The target was the bacterial ribonuclease VapC: MMLTFFDTNVLVYLFDTDSPEKANRARAVFGEAVEEGRFVISTQVLQEFFVTVTRKLAVPLSVVDAEEAVRGFAELSVTPVDVPQVLAAIGRSRTMQISFWDALIIEAALSVGATRLLTEDLQHGCRFDGLRIENPFL

The starting binder was a nanobody, numbered sequentially along its chain: EVQLVESGGGLVQAGGSLRLSCVASGIFIALFPVAWYRQPPGNERDWVATIHLATTNYADSVKGRFTVSRDNAKNTLYLQMNSLEPEDTATYYCWDELYDIWGQGTLVTVSS

Folding the sequences together gives this model.
Amino acid sequence: MMLTFFDTNVLVYLFDTDSPEKANRARAVFGEAVEEGRFVISTQVLQEFFVTVTRKLAVPLSVVDAEEAVRGFAELSVTPVDVPQVLAAIGRSRTMQISFWDALIIEAALSVGATRLLTEDLQHGCRFDGLRIENPFL
Amino acid sequence: EVQLVESGGGLVQAGGSLRLSCVASGIFIALFPVAWYRQPPGNERDWVATIHLATTNYADSVKGRFTVSRDNAKNTLYLQMNSLEPEDTATYYCWDELYDIWGQGTLVTVSS
């Protein structure tokens, strides 16, 4: 199965009423991935999602709605972040000179054997082993 | 396959109650708006209720009598209908906004 790992920023766009074009695009790629059974995220994505949609959107979700969204995502494939991933991410952040948090997203995606990582923040088209970085908004 | 299947319709006396279910298969209904609509005999489909995340909204004609809810683990949408009136007679459909699909409907008949 060819898994697609979703970064936090793509999930946030699902609920961003202030960015309707990106919201529509995010919904399309999300809907396709879920329908095909290819959707995966990590517990880091859930943590970042909750903080971002309640604190940083122009039109925030209420805490109650944000919790319900997290409960919804929890019914899909969610991989926990563990100590080996944290240690690998520290090393990767140094060698690639990216943030620790981006490196941890990459390590979680690699740990589940995802072939695609959807994100706005890393360079579209880059590869890490069998993982292709894709920006769905280009 | 991707589908929505309603059940729970039937014949009920005015003042009675029914609970409708809409089971989703091959899609995920927890994150985006899902709604109940109804089509009275010989008429167009009318919006009844929507649930999006923890937020619910109702048509004025059903407020206080109908409650929409969702069970994410069962991927199922519910409509609890209380204090039913003959005017509630209709085929009830569920609709998913993300996939823009409809169920096949379940008939509710409210006798006076």

All structures and binding outcomes here came from computed predictions, and none was measured.

## Design 1

The binder received tyrosine in place of Phe28 (CDR1) and asparagine in place of Tyr99 (CDR3). Phe28 had rested against target Val34, Gly72, Glu75 and Leu76, while Tyr99 had hydrogen-bonded to the backbone of target Gly31. Predicted affinity rose, and this design became the current lead.

Tyr28 contacted target Phe30, Gly72 and Leu76 and hydrogen-bonded to the Gly72 backbone, whereas Asn99 found no lasting partner. Tyrosine may have suited this largely nonpolar patch by adding a polar anchor to the ring, though neither mutation was tested alone.

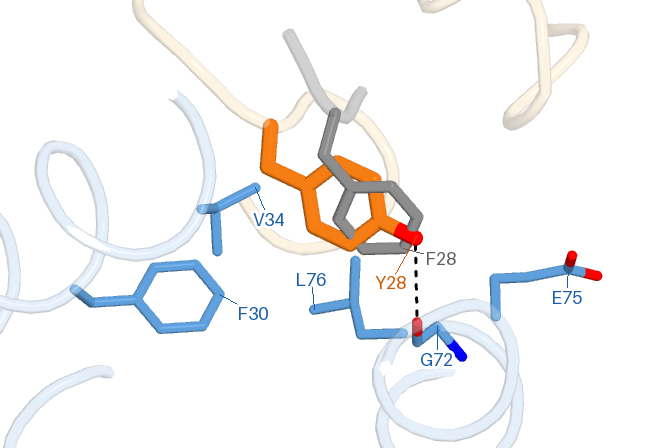
Tyrosine in place of binder Phe28 near target Phe30, Val34, Gly72 and Leu76, with the old side chain gray, the new one orange and target residues blue. In every panel, a dashed line is a polar contact in that particular model; a bond that most other predictions lack is treated as absent in the text.

## Design 2

Threonine went in place of Ala30 (CDR1), which had grazed target Gly72, and asparagine in place of Leu53 (CDR2), which had nestled among target Phe15, Leu61, Asp65, Glu68 and Ala69. Predicted binding was much weaker.

The binder could not be placed reliably. Losing leucine's nonpolar fit was a plausible cause, although threonine may have contributed.

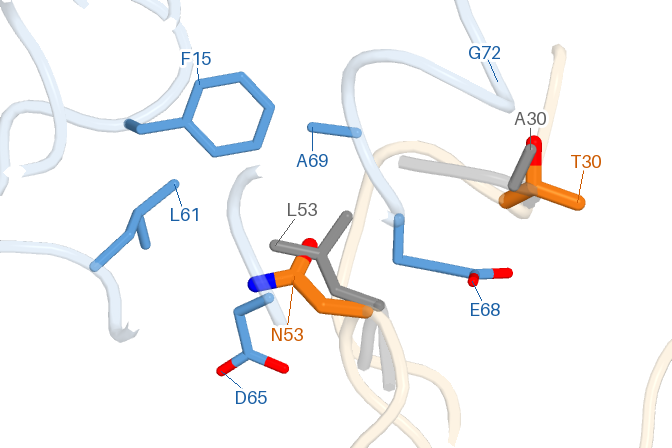
Asparagine in place of binder Leu53 and threonine in place of Ala30, overlaid on the lead's pose near target Phe15, Leu61, Glu68 and Gly72.

## Design 3

This design carried leucine in place of Gly26 (CDR1) and asparagine in place of Leu98 (CDR3). Gly26 had only brushed target Glu35, and Leu98 had lain against target Arg27. Predicted affinity increased, so both mutations joined the current lead.

Leu26 leaned on Glu35 and hydrogen-bonded to it through the backbone, while Asn98 still touched Arg27. Tyr28 now reached target Val34, and the binder's framework Asn72 hydrogen-bonded to target Glu75. A better-seated CDR1 could explain the gain.

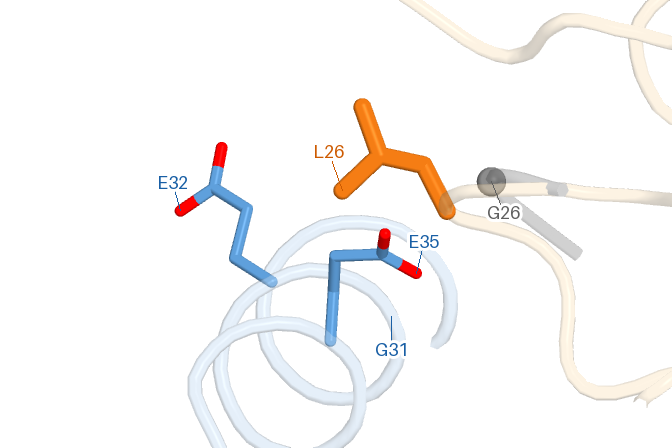
Leucine in place of binder Gly26, beside target Gly31, Glu32 and Glu35.

## Design 4

Valine was put in place of Tyr28, which had spanned target Phe30, Val34, Gly72 and Leu76. Arginine went in place of Thr55 (CDR2), a hydrogen-bond partner of target Asp65. The result was a far poorer predicted binder.

Arg55 formed a salt bridge with Asp65, but Val28 reached only Phe30 and Val34, and binder Asn72 lost its bond to target Glu75. The new charge pair apparently could not offset the missing ring and hydrogen bonds.

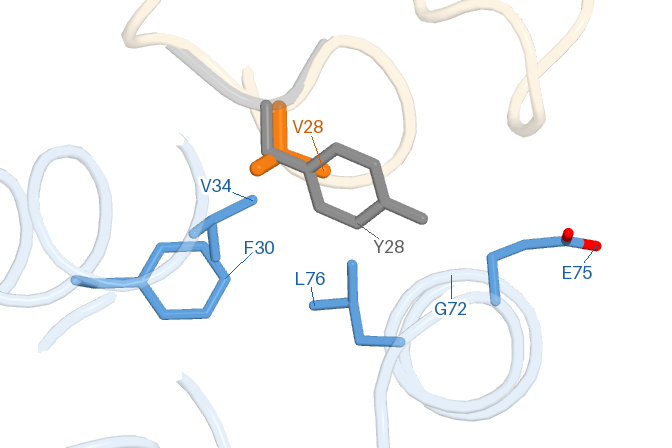
Valine in place of binder Tyr28, near target Phe30, Val34, Gly72 and Leu76.

## Design 5

CDR1 took asparagine in place of Leu26, which had held target Glu35, and proline in place of Tyr28, which had bonded to target Gly72. Predicted affinity fell sharply.

Asn26 touched Glu35 without the backbone bond, Pro28 retained only target Phe30, and binder Asn72 left target Glu75. Proline probably covered too little of the patch and may have bent the loop.

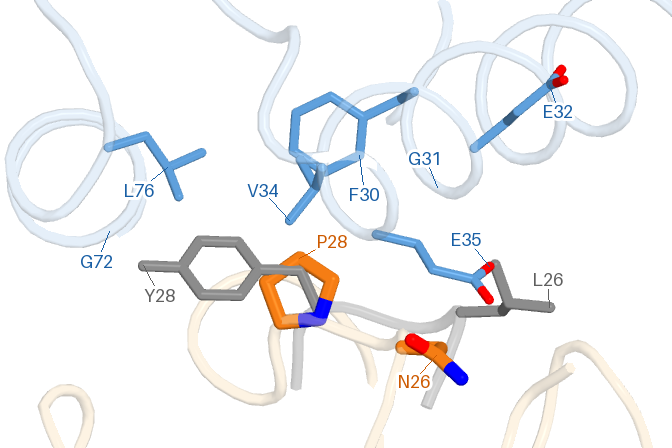
Proline in place of binder Tyr28 and asparagine in place of Leu26, near target Phe30, Val34, Glu35 and Gly72.

## Design 6

The mutations were histidine in place of Leu26, next to target Glu35, and tyrosine in place of Asn98, next to target Arg27. Together they were predicted to diminish binding.

Both new residues kept their predecessors' contacts, so the local picture did not explain the decline. Binder Asn72 did lose hold of target Glu75, perhaps reflecting a small shift in pose.

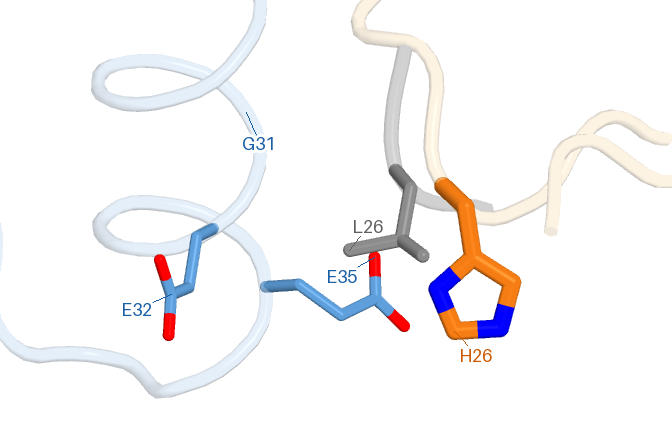
Histidine in place of binder Leu26, beside target Gly31, Glu32 and Glu35.

## Design 7

Leucine went in place of Phe32 (CDR1), whose ring had met target Leu14, Arg27 and Phe30. Histidine went in place of Leu53, a neighbor of target Phe15 and Leu61. Predicted affinity decreased steeply.

No dependable binding geometry emerged. Shrinking one hydrophobic side chain while making another more polar probably undermined the middle of the interface.

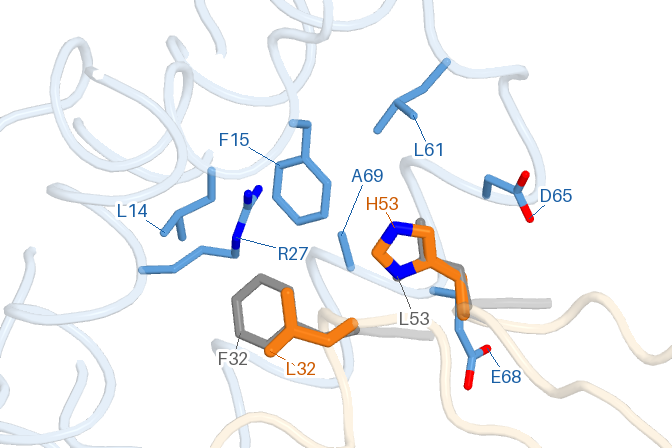
Histidine in place of binder Leu53 and leucine in place of Phe32, overlaid on the lead's pose near target Leu14, Phe15, Arg27 and Leu61.

## Design 8

The same sites received serine in place of Phe32 and glutamate in place of Leu53, whose nonpolar side chains had contacted target Leu14 and Phe15, respectively. Predicted binding was far weaker.

The binder's placement was again uncertain. Serine offered little nonpolar surface, and glutamate would have brought negative charge close to target Asp65 and Glu68, so both were plausible liabilities.

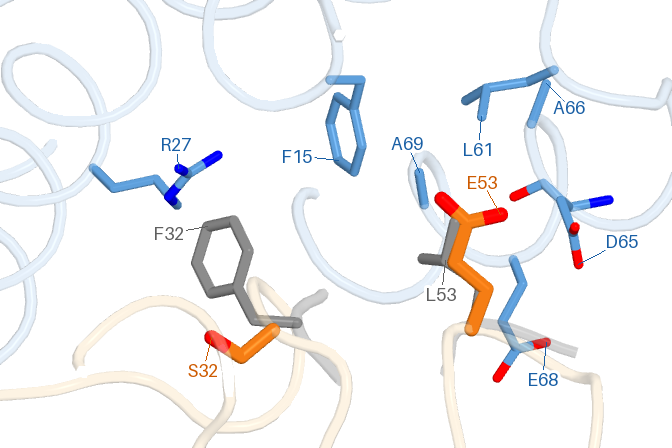
Glutamate in place of binder Leu53 and serine in place of Phe32, overlaid on the lead's pose near target Phe15, Arg27, Asp65 and Glu68.

## Design 9

Starting residues returned, with phenylalanine in place of Tyr28 and leucine in place of Asn98. Tyr28 had bonded to the backbone of target Gly72, and Asn98 had touched target Arg27. Predicted affinity dropped substantially.

Leu98 stayed against Arg27, but Phe28 touched only target Phe30. The hydrogen bonds from binder Leu26 to target Glu35 and from binder Asn72 to target Glu75 also vanished. This suggested that the tyrosine hydroxyl had helped position the whole loop, although position 98 changed too.

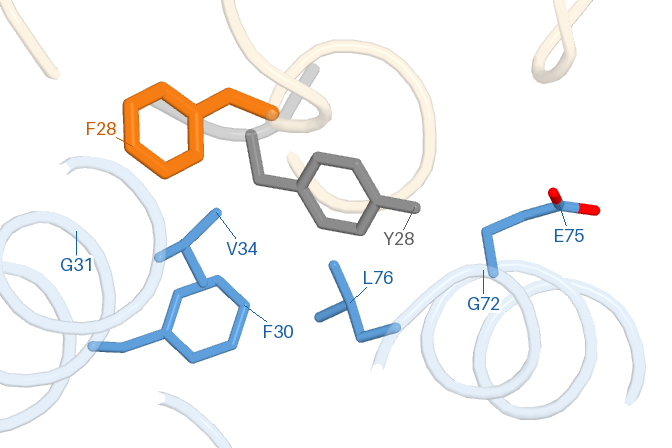
Phenylalanine in place of binder Tyr28, near target Phe30, Val34, Gly72 and Leu76.

## Design 10

CDR2 received asparagine in place of Leu53, which had reached target Phe15 and Leu61, and serine in place of Ala54. The alanine had touched target Val64 and Glu68 and made a backbone hydrogen bond with Asp65. This pair was predicted to diminish binding greatly.

Asn53 contacted only Glu68, to which Ser54 hydrogen-bonded. Binder Arg70 lost its salt bridge with that glutamate, Thr55 its bond to Asp65, and Asn98 its contact with target Arg27. The polar pair seemed to have given up the loop's hydrophobic footing.

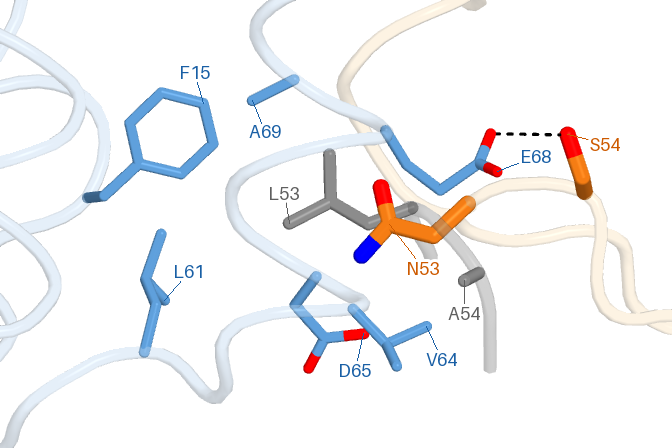
Asparagine in place of binder Leu53 and serine in place of Ala54, near target Phe15, Leu61, Val64, Asp65 and Glu68.

## Design 11

Glycine went in place of Leu26, which had leaned on target Glu35, and aspartate in place of Asn98, which had adjoined target Arg27. This was a much poorer predicted binder.

Asp98 gained a salt bridge with Arg27. Gly26 kept the backbone bond to Glu35 but had no side chain to rest there, and binder Asn72 lost its bond to target Glu75. Exposed salt bridges often contribute little, and this one may not have repaid those losses.

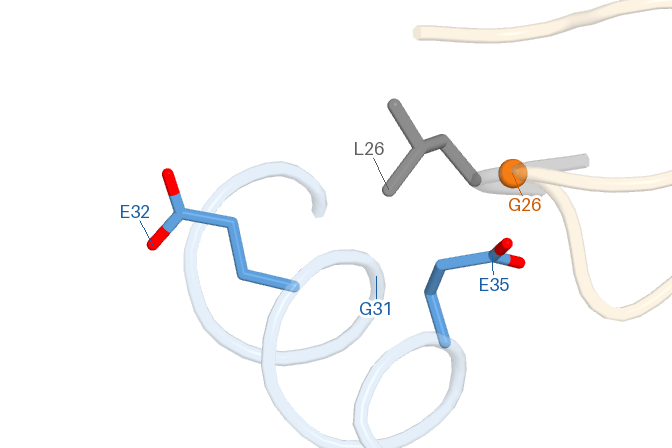
Glycine in place of binder Leu26, beside target Gly31, Glu32 and Glu35.

## Design 12

The binder took tyrosine in place of Leu26, which had contacted target Glu35, and tyrosine in place of His52 (CDR2), which had skimmed target Asp65. Predicted binding was stronger, making this the current lead.

Tyr26 preserved the backbone bond and lay across both Glu32 and Glu35 on the target helix. Tyr52 made only glancing contact with target Phe15, Leu61 and Asp65, and binder Thr55 lost its bond to Asp65. Wider coverage of the helix was a likely benefit, though the two tyrosines' effects could not be separated.

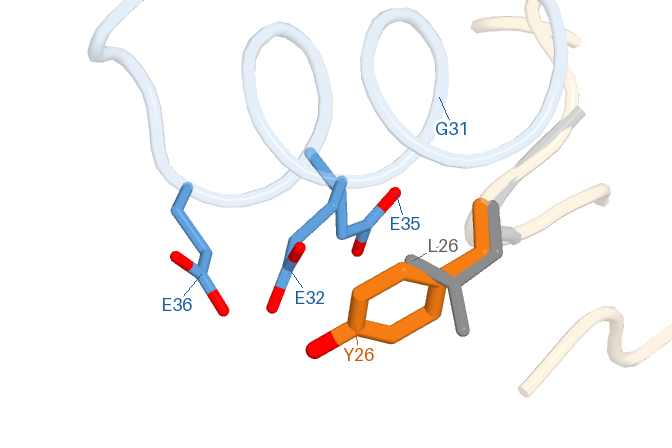
Tyrosine in place of binder Leu26, beside target Glu32, Glu35 and Glu36.

## Design 13

Serine was put in place of Tyr26, which had covered target Glu32 and Glu35, and valine in place of Leu53, which had extended to target Phe15 and Leu61. Predicted affinity fell a long way.

The modelled complex was too uncertain to assign contacts. Valine was nonpolar but possibly too short, and serine removed bulk at a second site.

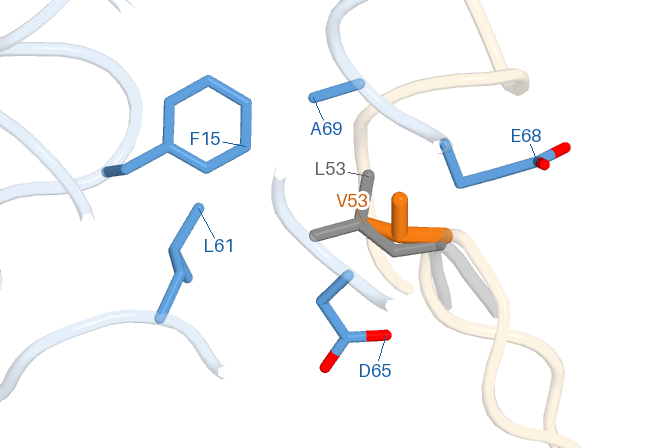
Valine in place of binder Leu53, near target Phe15, Leu61, Asp65, Glu68 and Ala69.

## Design 14

This design had glycine in place of Tyr28, which had filled the patch around target Val34 and Gly72, and leucine in place of Asn98, beside target Arg27. Predicted binding was dramatically weaker.

No trustworthy pose was found. Since earlier binders with Leu98 had still docked, removing the ring at position 28 was the likelier cause.

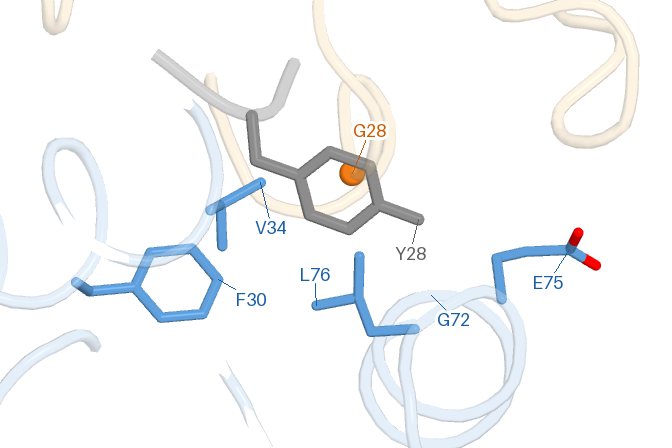
Glycine in place of binder Tyr28, near target Phe30, Val34, Gly72 and Leu76.

## Design 15

Leucine went in place of Ala54, which had sat against target Val64, Asp65 and Glu68, and aspartate in place of Thr55, which had lightly touched Asp65. Predicted affinity decreased greatly.

The binder found no well-defined position. Leucine may have crowded the helix, and aspartate may have been repelled by its acidic residues.

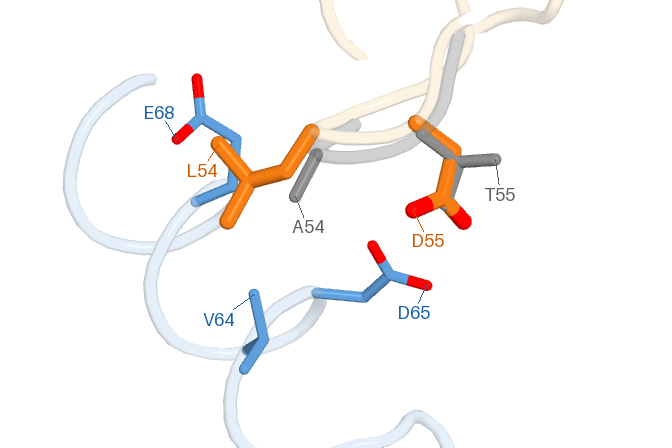
Leucine in place of binder Ala54 and aspartate in place of Thr55, overlaid on the lead's pose near target Val64, Asp65 and Glu68.

## Design 16

The mutations were isoleucine in place of Tyr52 and valine in place of Leu53. Both old residues had faced target Phe15, Leu61 and Asp65, the tyrosine loosely and the leucine closely. They yielded a far poorer predicted binder.

As with the previous Val53 design, the pose was unresolved. That recurrence suggested the site needed leucine's reach as well as its hydrophobicity.

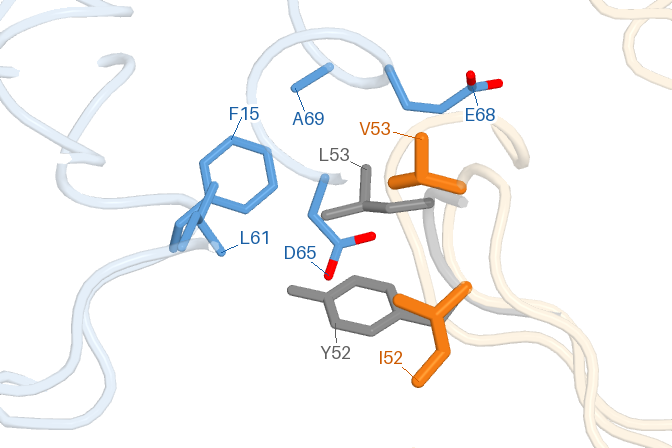
Valine in place of binder Leu53 and isoleucine in place of Tyr52, overlaid on the lead's pose near target Phe15, Leu61 and Asp65.

## Design 17

CDR1 received lysine in place of Tyr26, which had lain over target Glu32 and Glu35, and isoleucine in place of Tyr28, which had bonded to target Gly72. The pair was predicted to diminish binding severely.

Lys26 touched Glu35 with neither a salt bridge nor the backbone bond, and Ile28 met only target Val34 and Leu76. Binder Leu31 slipped off target Phe15, and binder Asn72 lost its bond to target Glu75. Opposite charge and aliphatic bulk apparently could not substitute for the rings.

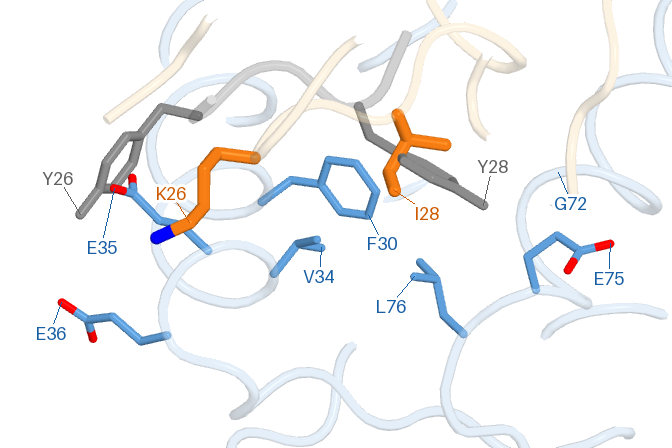
Isoleucine in place of binder Tyr28 and lysine in place of Tyr26, near target Val34, Glu35, Gly72 and Leu76.

## Design 18

Glycine went in place of Tyr26, which had covered target Glu32 and Glu35, and leucine in place of Asn98, which had touched target Arg27. Predicted affinity fell.

Gly26 retained only the backbone bond to Glu35, while Leu98 still met Arg27. Binder Thr55 regained its bond to target Asp65, but Tyr28 lost target Val34 and Asn72 its bond to target Glu75. A side chain at position 26 may have helped seat those residues.

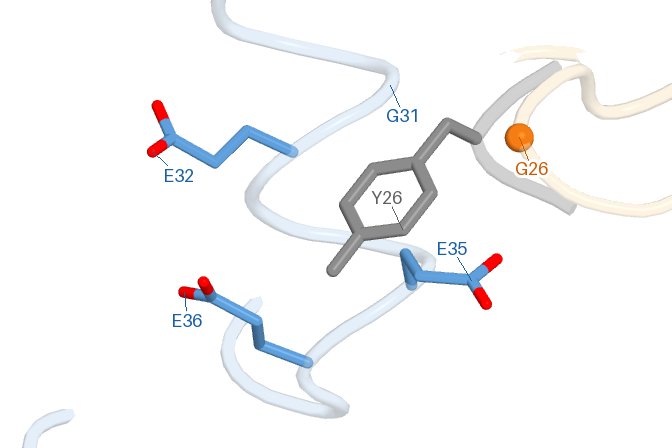
Glycine in place of binder Tyr26, beside target Glu32, Glu35 and Glu36.

## What the predictions favored

Design 12 was the best overall, a far better predicted binder than the start, with a confidently modelled interface. It carried the new residues Tyr26, Tyr28, Tyr52, Asn98 and Asn99: EVQLVESGGGLVQAGGSLRLSCVASYIYIALFPVAWYRQPPGNERDWVATIYLATTNYADSVKGRFTVSRDNAKNTLYLQMNSLEPEDTATYYCWDENNDIWGQGTLVTVSS

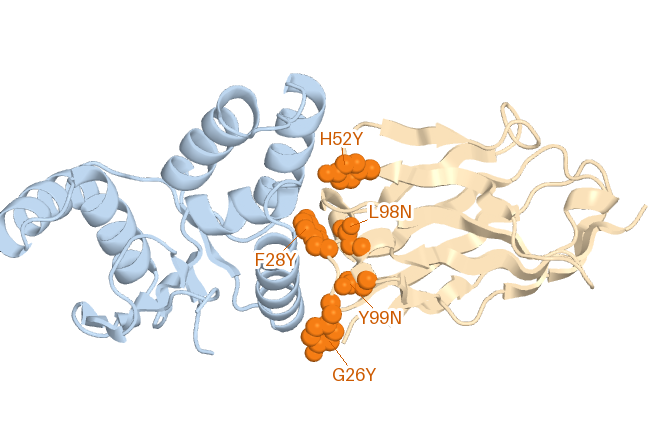
The final complex, with the target pale blue, the binder pale orange and side chains differing from the start as orange spheres.

Although the mutations always came in pairs, the predictions consistently favored a hydrophobic center. Binder Leu53 sat against target Phe15 and Leu61, Phe32 against Leu14, Arg27 and Phe30, and the never-mutated Leu31 against Phe15, Phe30, Ala69 and Phe73. A small alanine at binder position 54 fitted beside target Val64 and Asp65.

They also favored tyrosine at binder position 28, with a ring for target Phe30, Val34 and Leu76 and a hydrogen bond to the Gly72 backbone. At position 26, they preferred leucine or tyrosine lying along target Glu35 with the backbone bond intact. Around the edges, binder Asn98 met target Arg27, framework Arg70 paired with Glu68, and framework Asn72 bonded to Glu75.

The predictions argued against shorter or polar residues at binder positions 32 and 53, any replacement tried for Tyr28, added bulk with negative charge at 54 and 55, and giving up close nonpolar contact in exchange for a salt bridge.